The target is the amino acid/amide ABC transporter ATP-binding protein 2 (HAAT family) from Pseudomonadota, or possibly one domain of it: MFRVSNLNVSIGPIPVIRDASLALEEGEICGLIGRNGAGKTTLFRAIMGAIPASGLIELGPTNLLTSPSHLRVAHGIGYMPEDRRLVPEFTVEENVRLPALSLKMRGADQRLNWIFGLVPEVAQFRARSSLELSGGQQKLVALARALMAGTRMLLLDEPFEGLAPALARQLSEVLANLKTEGISILIAESNEVHVVDLLSRAFRIERGSVSPA

The starting binder is a nanobody: QVQLVESGGGSVQAGGSLRLSCAASGSFDDFVNVGWFRQAPGKEREGVAALELLLGNPYYANSVKGRFTVSLDNAKNTVYLQMNSLKPEDTALYYCAASNPFGGYERFLRGKNYWGQGTQVTVSA

Predicted starting complex, target first:
């Protein structure tokens, strides 16, 4: 189970996340739906420890807010940022492997092969420089990288934004396969169009406040 | 085909300790989660402790947190459950389970696992 309780985030004196609560059961795919600027990325950054927060963030019995930010990925959370954040000098495969090298993960080769089976387009590009990819292709690589560390759950920030229809369909199929594998996913999007058939539940976020959809 | 063999069960007085072992027929590199479930008479099977093998993260049921420790010995291809401060309520048939190589934690909890035969733990007052 993943649970956020009464989370607050301020930038200076300005509250950005306001008493936010949400929860995911194991294996659920849930949406965090709101307009750009509603707080989606700030909420994800707080979960990942990139910005200070108060309240409670639980992954199973573990309180993540007491964990140093560099150790939060080690709890099995994969993060796909909106801006992809690939290392441009690295090949696709090198980008996907980064979390395994950084965390000294066991079984990294077997996991890489599993990821390439789930996202075969990324496998086709494995030897290319990430500079040679379209923005949509970079999103698929960022998803694959999130999967490497995401043994427990994924946080996906606007994964469908800017994708051509064929890539959006491919991404939907990948997410559906992850659901059948029992992987928990929280997807931040501006609308439900691409994810309506995948979500078990959705949350709305508006001006930093989270409510059931 | 993967086989899991538990050992180390037995009878002990309350406050005592036992260590359960789960040996796999193949490498644990082929699994994402391995752990322990238990079933007391008249109760449903419940998760006790698990180890996520890729990152080494342990998980514990609230009823055993602080008393039980799950660990892996790579050289022996064996997962252990160290059970300390045992209570009569811990009396149950204990099962080792391992998930498929790449399944999520929900699949492990749902019981779509490779299973051992079980080993009895009995804690007397």
């Amino acid at each position: 189970m993943f649970r956020v309780s009464n989370l607050n985030v301020s930038i200076g004196p300005i509250p950005v996340i306001r008493d936010a609560s949400l929860a995911l059961e194991e294996g659920e795919i849930c949406g965090l739906i709101g307009r750009n600027g509603a707080g989606k990325t700030t909420l994800f950054r707080a979960i990942m420890g990139a910005i200070p927060a108060s309240g409670l963030i639980e992954l199973g019995p573990t309180n993540l807010l007491t964990s140093p930010s560099h150790l939060r990925v080690a709890h099995g959370i994969g993060y796909m940022p909106e801006d992809r954040r690939l290392v441009p000098e690295f090949t696709v495969e090198e980008n996907v492997r980064l979390p395994a090298l950084s965390l000294k993960m066991r079984g990294a080769d077997q996991r890489l092969n599993w990821i390439f089976g789930l996202v075969p387009e990324v496998a086709q590009f494995r030897a290319r420089s990430s500079l040679e990819l379209s923005g949509g292709q970079q999103k698929l690589v960022a998803l694959a990288r999130a999967l490497m560390a995401g043994t427990r759950m994924l946080l996906l920030d606007e994964p469908f934004e800017g994708l051509a229809p064929a890539l959006a369909r491919q991404l939907s199929e990948v997410l559906a396969n992850l659901k059948t594998e029992g992987i928990s996913i929280l997807i931040a999007e501006s609308n439900e169009v691409h994810v309506v058939d995948l979500l078990s539940r959705a949350f709305r976020i508006e001006r930093g406040s989270v409510s059931p959809a | 085909q993967v086989q899991l063999v538990e050992s180390g069960g037995g009878s002990v007085q309350a406050g005592g300790s036992l260590r359960l072992s789960c040996a796999a027929s193949g490498s644990f590199d082929d699994f994402v989660n391995v752990g322990w479930f238990r079933q007391a008479p008249g109760k449903e099977r419940e998760g006790v402790a698990a180890l996520e093998l890729l990152l080494g993260n342990p998980y514990y049921a609230n009823s055993v947190k602080g008393r039980f420790t799950v660990s892996l010995d790579n050289a022996k291809n064996t997962v252990y459950l160290q059970m300390n401060s045992l209570k009569p309520e811990d009396t149950a048939l204990y099962y080792c389970a391992a998930s498929n190589p790449f399944g999520g934690y929900e699949r492990f909890l749902r019981g779509k696992n490779y299973w051992g035969q079980g080993t009895q733990v009995t804690v007397s007052a």

The site on the target takes in helical residues such as Ala74, His75, Leu103, Arg111, Trp114 and Glu181, and loop residues such as Glu26, Met105, Arg106, Thr151 and Arg152. All structures and binding outcomes here are computed, not measured. Numbering runs sequentially along each chain and follows no antibody scheme. Each step makes one replacement in the nanobody's running best, which at first is the starting design.

## Step 1: Leu53 to Tyr

Suppose someone changes Leu53 to Tyr in CDR2. Would that be an upgrade for binding? No, the prediction is a large downgrade.

Leu53 only grazes target Arg106, and the variant has no reliable pose. So light a contact does not explain the loss, though a bulky ring may disturb the shape of CDR2.

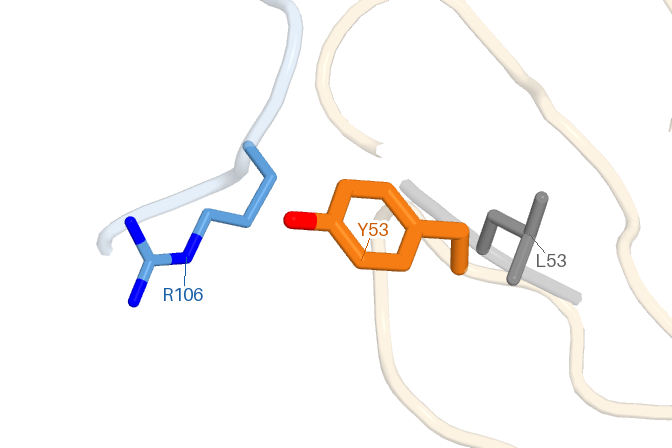
Leu53 to Tyr beside target Arg106, with the old side chain in gray, the new one in orange and target residues in blue. Dashes in these pictures mark polar contacts in a single prediction; the text counts only contacts that most of the models share.

## Step 2: Leu109 to Lys

With Leu109 to Lys in CDR3, is binding tightened or loosened? Greatly loosened, by the look of the model.

Leu109 rests against target Glu26. Lysine might seem a natural partner for that acid, but no credible complex emerges. Perhaps the leucine's nonpolar bulk supports CDR3 in a way a flexible, charged chain cannot. The leucine stays.

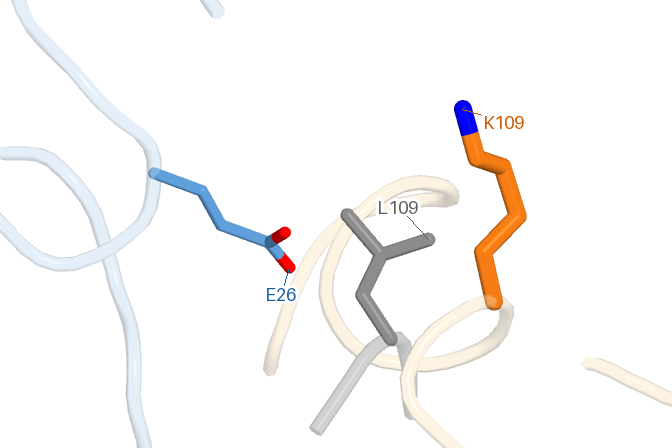
Leu109 to Lys, shown with target Glu26.

## Step 3: Leu53 to Ile

If Leu53 to Ile is made, would you call the result a stronger or weaker binder? Far weaker, as predicted.

Isoleucine only moves the branch closer to the backbone, yet the variant cannot be placed with confidence. Since the leucine hardly meets target Arg106, this result and the tyrosine one suggest that its exact shape matters to the loop itself.

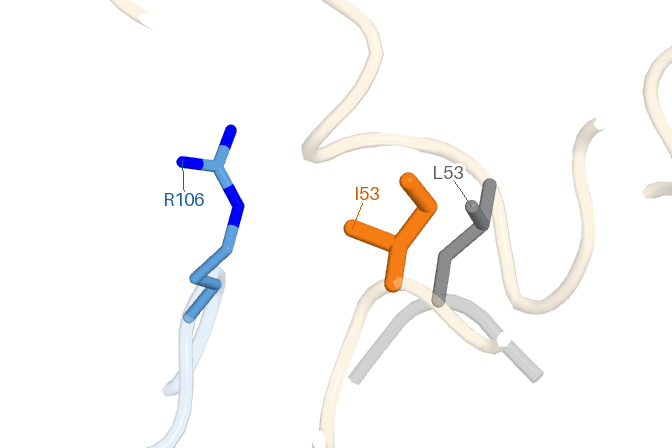
Leu53 to Ile, shown with target Arg106.

## Step 4: Tyr105 to Asn

True or false: with Tyr105 to Asn, the nanobody no longer binds as well as the running best. True, it is predicted to bind much less well.

Tyr105, in CDR3, lies against target Glu26 and Arg152. The variant's pose is uncertain, but asparagine probably lacks the reach and broad face to cover such long side chains.

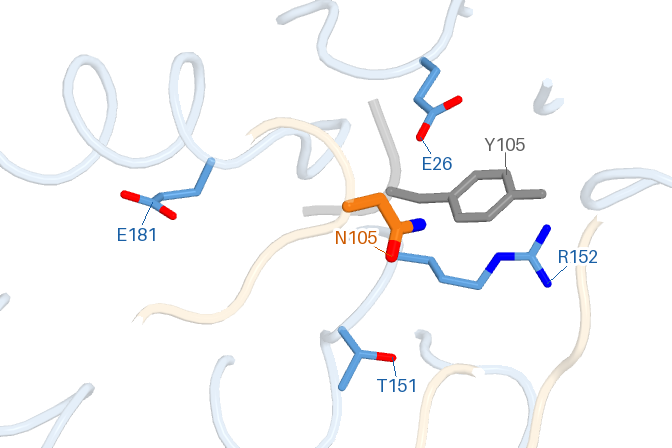
Tyr105 to Asn among target Glu26, Thr151, Arg152 and Glu181.

## Step 5: Leu55 to Phe

Is the Leu55 to Phe variant going to bind the target worse? Yes, worse in the prediction.

Leu55, in CDR2, nestles against target Leu103 and Met105, a hydrophobic patch. Phenylalanine is also hydrophobic, but it yields no dependable pose. The likely inference is that the patch suits a leucine better than a larger, rigid ring.

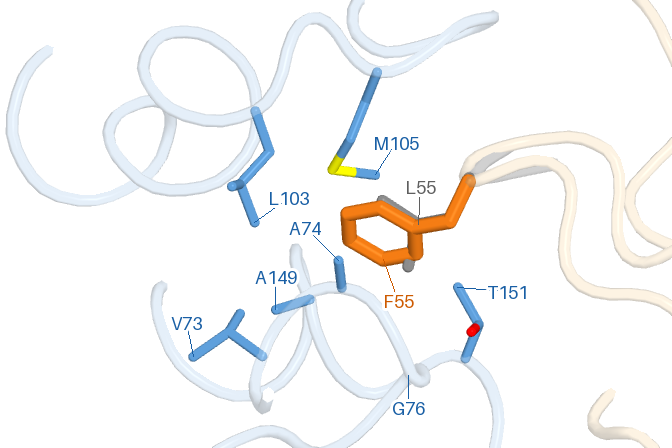
Leu55 to Phe, with target residues including Ala74, Leu103, Met105 and Thr151.

## Step 6: Tyr105 to Asp

If the running best acquires Tyr105 to Asp, which direction does predicted binding move? Steeply downward.

Aspartate could in principle pair with target Arg152, but it might also repel target Glu26, and no convincing pose appears. Neutral asparagine fares badly too, so loss of the tyrosine ring is a simpler explanation than charge.

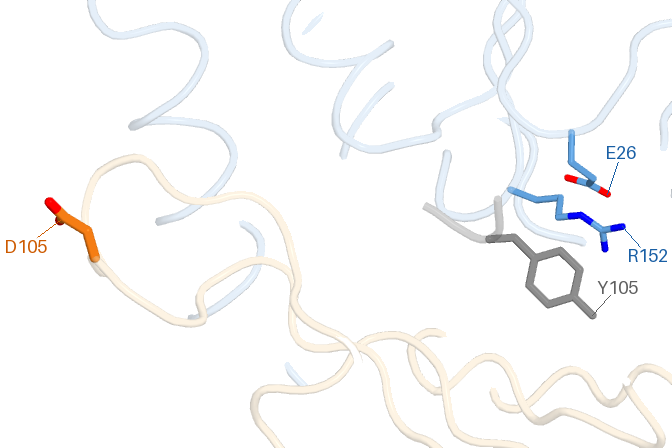
Tyr105 to Asp, laid onto the earlier design's pose, with target Glu26 and Arg152.

## Step 7: Asn57 to Lys

Suppose we swap Asn57 to Lys in CDR2. Is that an upgrade? No, it is a major computed downgrade.

Asn57 hydrogen-bonds to the backbone of target Ala74 and leans on target His75. A bond to backbone demands the right length and angle, which the longer lysine probably cannot supply. The variant's placement is left unresolved.

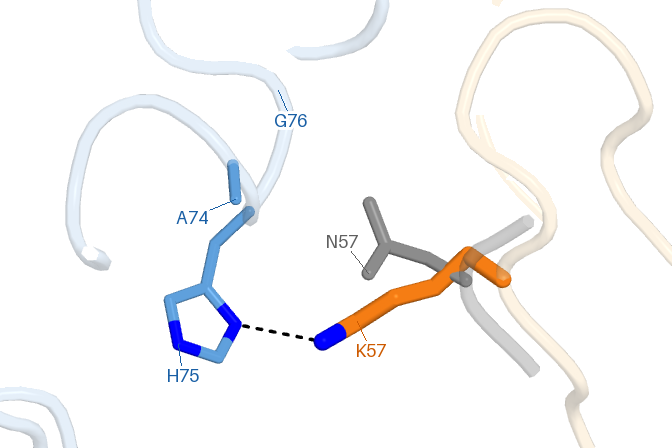
Asn57 to Lys near target Ala74, His75 and Gly76.

## Step 8: Leu54 to Ile

Does Leu54 to Ile tighten or loosen binding? It loosens it sharply, according to the prediction.

Leu54, in CDR2, sits against target Met105, Arg111 and Thr151, while its backbone hydrogen-bonds to that of target Arg106. With isoleucine there is no trustworthy pose. Branching next to the main chain may spoil both the snug fit and that bond.

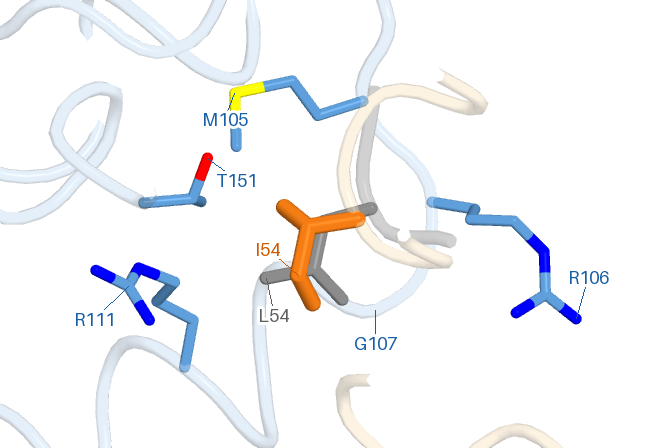
Leu54 to Ile among target Met105, Arg106, Gly107, Arg111 and Thr151.

## Step 9: Phe102 to Ile

With Phe102 to Ile in CDR3, would you expect a stronger or weaker binder? A much weaker one is predicted.

Phe102 lies across target Gln110, Arg111 and Trp114, on a helix. The variant finds no clear way to sit on the target. Isoleucine, shorter and branched at its base, may be unable to reach along this surface.

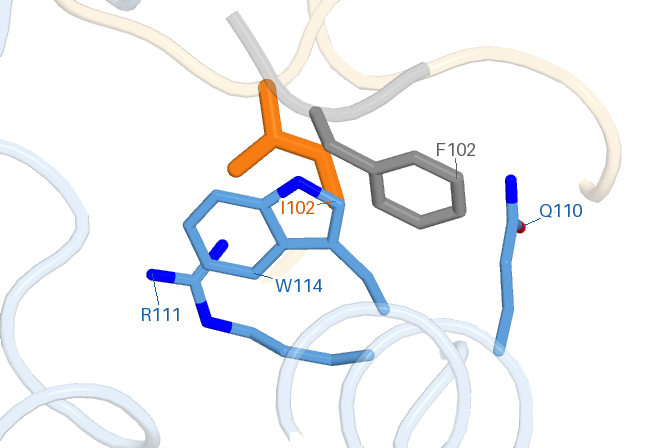
Phe102 to Ile facing target Gln110, Arg111 and Trp114.

## Step 10: Leu54 to Tyr

True or false: after Leu54 to Tyr, the nanobody falls short of the running best. True, its modelled binding is weaker.

The drop is less severe than with isoleucine, but the pose is again doubtful. Neither a rearranged chain nor a larger ring substitutes for leucine, suggesting that the space among target Met105, Arg111 and Thr151 selects for shape.

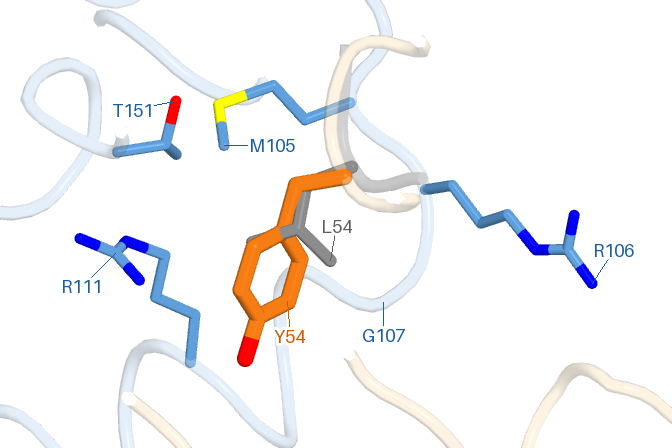
Leu54 to Tyr among target Met105, Arg106, Gly107, Arg111 and Thr151.

## Step 11: Asp29 to Glu

Is the Asp29 to Glu variant going to bind worse? No, about equally in the model.

Asp29, in CDR1, forms a salt bridge with target Arg106, whereas the longer glutamate only brushes it. Elsewhere, the backbone of binder Phe102 gains a hydrogen bond to target Trp114. Either the changes offset each other or the bridge contributes little. The starting design remains the running best.

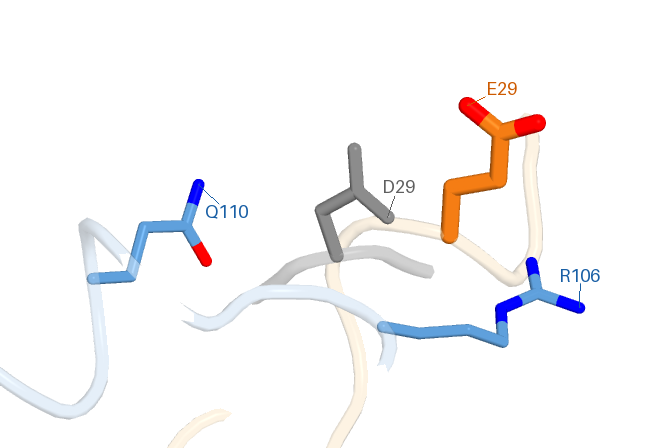
Asp29 to Glu, shown with target Arg106 and Gln110.

## Step 12: Tyr59 to Thr

Imagine the running best takes on Tyr59 to Thr. Which way does binding move? Far downward, the prediction says.

Tyr59, in CDR2, both hydrogen-bonds to target Arg152 and packs against it, a familiar pairing of aromatic ring and arginine. Threonine keeps a hydroxyl but is probably too short for either role, and the variant has no well-defined pose.

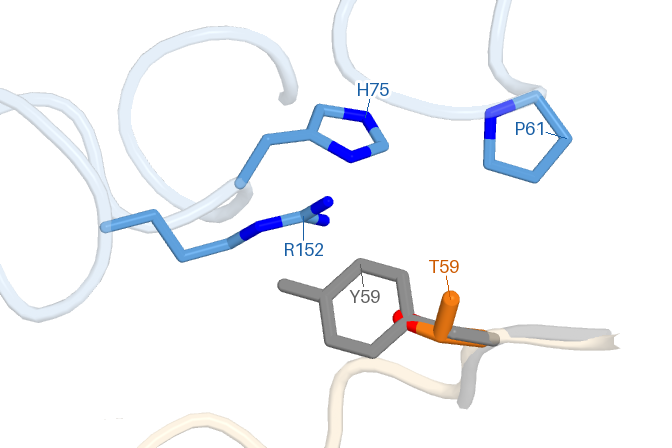
Tyr59 to Thr near target Pro61, His75 and Arg152.

## Step 13: Phe28 to Val

Suppose Phe28 to Val is made in CDR1. Would that be an upgrade? No, the computed result is more of a wash.

Both residues merely skim target Arg106, so the ring seems to add little. Binder Tyr105 also stops packing against target Arg152, at no evident cost. With nothing gained, the replacement is not carried forward.

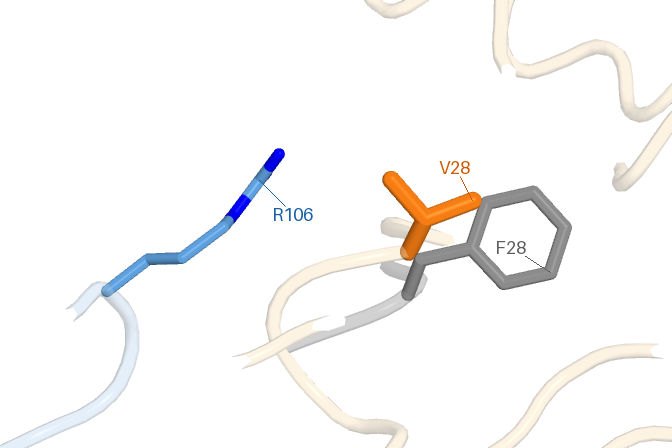
Phe28 to Val, shown with target Arg106.

## Step 14: Asn33 to Arg

With Asn33 to Arg in CDR1, is binding tightened or loosened? Tightened, going by the model.

Asn33 has no steady contact with the target, but the longer arginine reaches the backbone of target Thr151 and hydrogen-bonds to it. Binder Arg110 also gains a bond to the backbone of target Thr180. Meanwhile, binder Tyr105 loses its packing on target Arg152, and binder Leu109 its packing on target Glu26. The new bonds appear to outweigh those losses, and this variant becomes the running best.

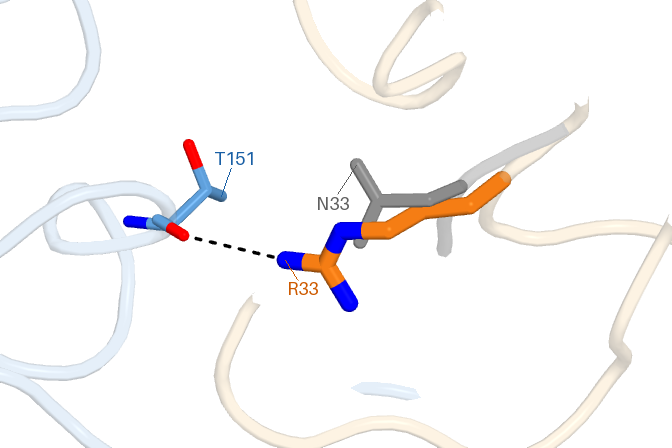
Asn33 to Arg, shown with target Thr151.

## Step 15: Pro101 to Ser

If Pro101 to Ser is made in CDR3, is the result a stronger or weaker binder? Far stronger, by prediction.

Pro101 makes no lasting target contact, and serine only just meets target Glu181, too little to explain the gain. The notable change is in CDR1, where the backbones of binder Asp29 and Phe31 gain hydrogen bonds to target Arg106. Removing proline's rigid ring may let the loops settle better. Ser101 joins Arg33 in the running best.

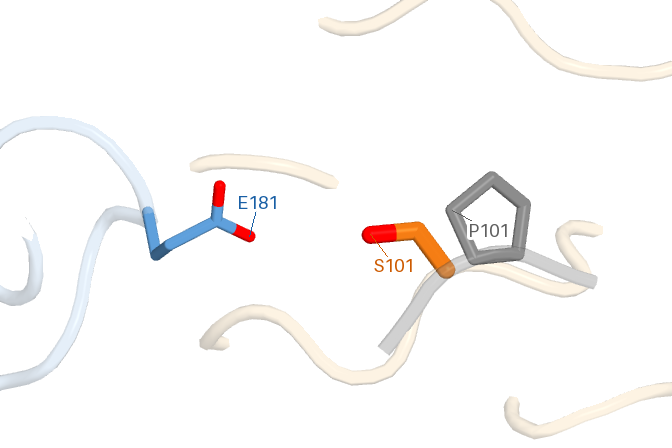
Pro101 to Ser, shown with target Glu181.

## Step 16: Phe102 to Gln

True or false: with Phe102 to Gln, the nanobody no longer binds as well as the running best. False, it is predicted to bind about as well.

Glutamine gives up the ring's contact with target Gln110 but still packs against target Arg111 and Trp114, and it hydrogen-bonds to Arg111 through both backbone and side chain. Binder Leu53 and Leu54 gain packing on target Arg106 and Thr151, respectively. Reach without an early branch may be what glutamine and phenylalanine share and isoleucine lacks, although isoleucine is tested on the starting design. Phe102 stays.

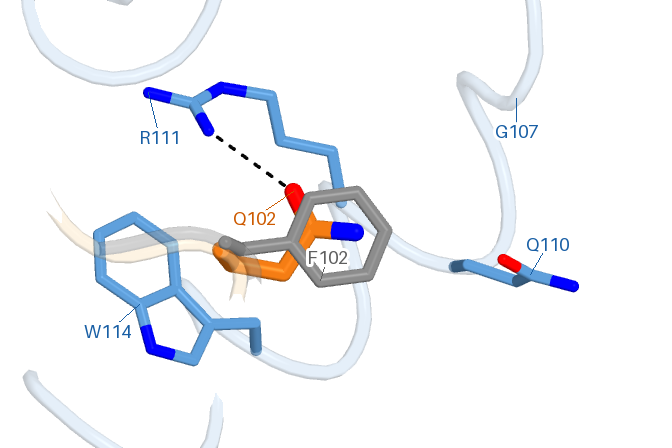
Phe102 to Gln among target Gly107, Gln110, Arg111 and Trp114.

## What the target wants

The overall best carries Asn33 to Arg and Pro101 to Ser, has a confidently modelled interface, and is predicted to bind far better than the start: QVQLVESGGGSVQAGGSLRLSCAASGSFDDFVRVGWFRQAPGKEREGVAALELLLGNPYYANSVKGRFTVSLDNAKNTVYLQMNSLKPEDTALYYCAASNSFGGYERFLRGKNYWGQGTQVTVSA

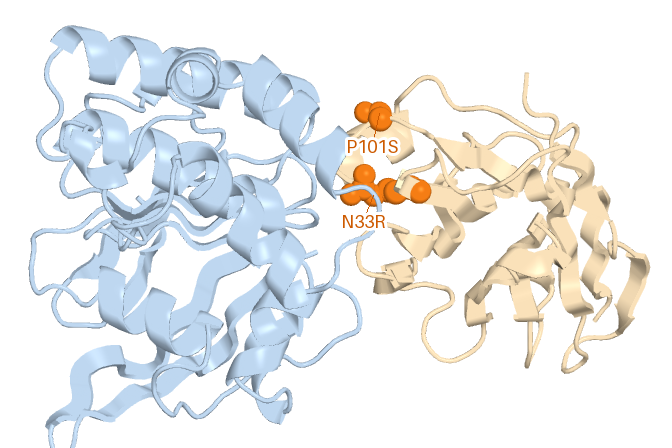
The whole final complex, with the target in pale blue, the binder in pale orange and the side chains that differ from the start as orange spheres.

In CDR2, the predictions favor leucines at 53, 54 and 55, the last two fitting around target Met105. They favor a short amide at binder position 57 for the backbone of target Ala74, and tyrosine at 59 against target Arg152.

In CDR1, they favor arginine at 33, reaching the backbone of target Thr151. Target Arg106 is held by binder backbone at 28, 29, 31, 53 and 54, and the side chains at 28 and 29 tolerate some change.

In CDR3, they favor serine over proline at 101, phenylalanine or glutamine at 102 against target Arg111 and Trp114, tyrosine at 105 beside target Glu26, and leucine over lysine at 109. Binder Gly104 and Arg107 also hold target Glu181, though neither is varied here.

The predictions argue against isoleucine or aromatic rings in place of the CDR2 leucines, isoleucine at 102, small polar residues in place of the contacting tyrosines, lysine at 57, and charges added merely because an opposite charge lies nearby.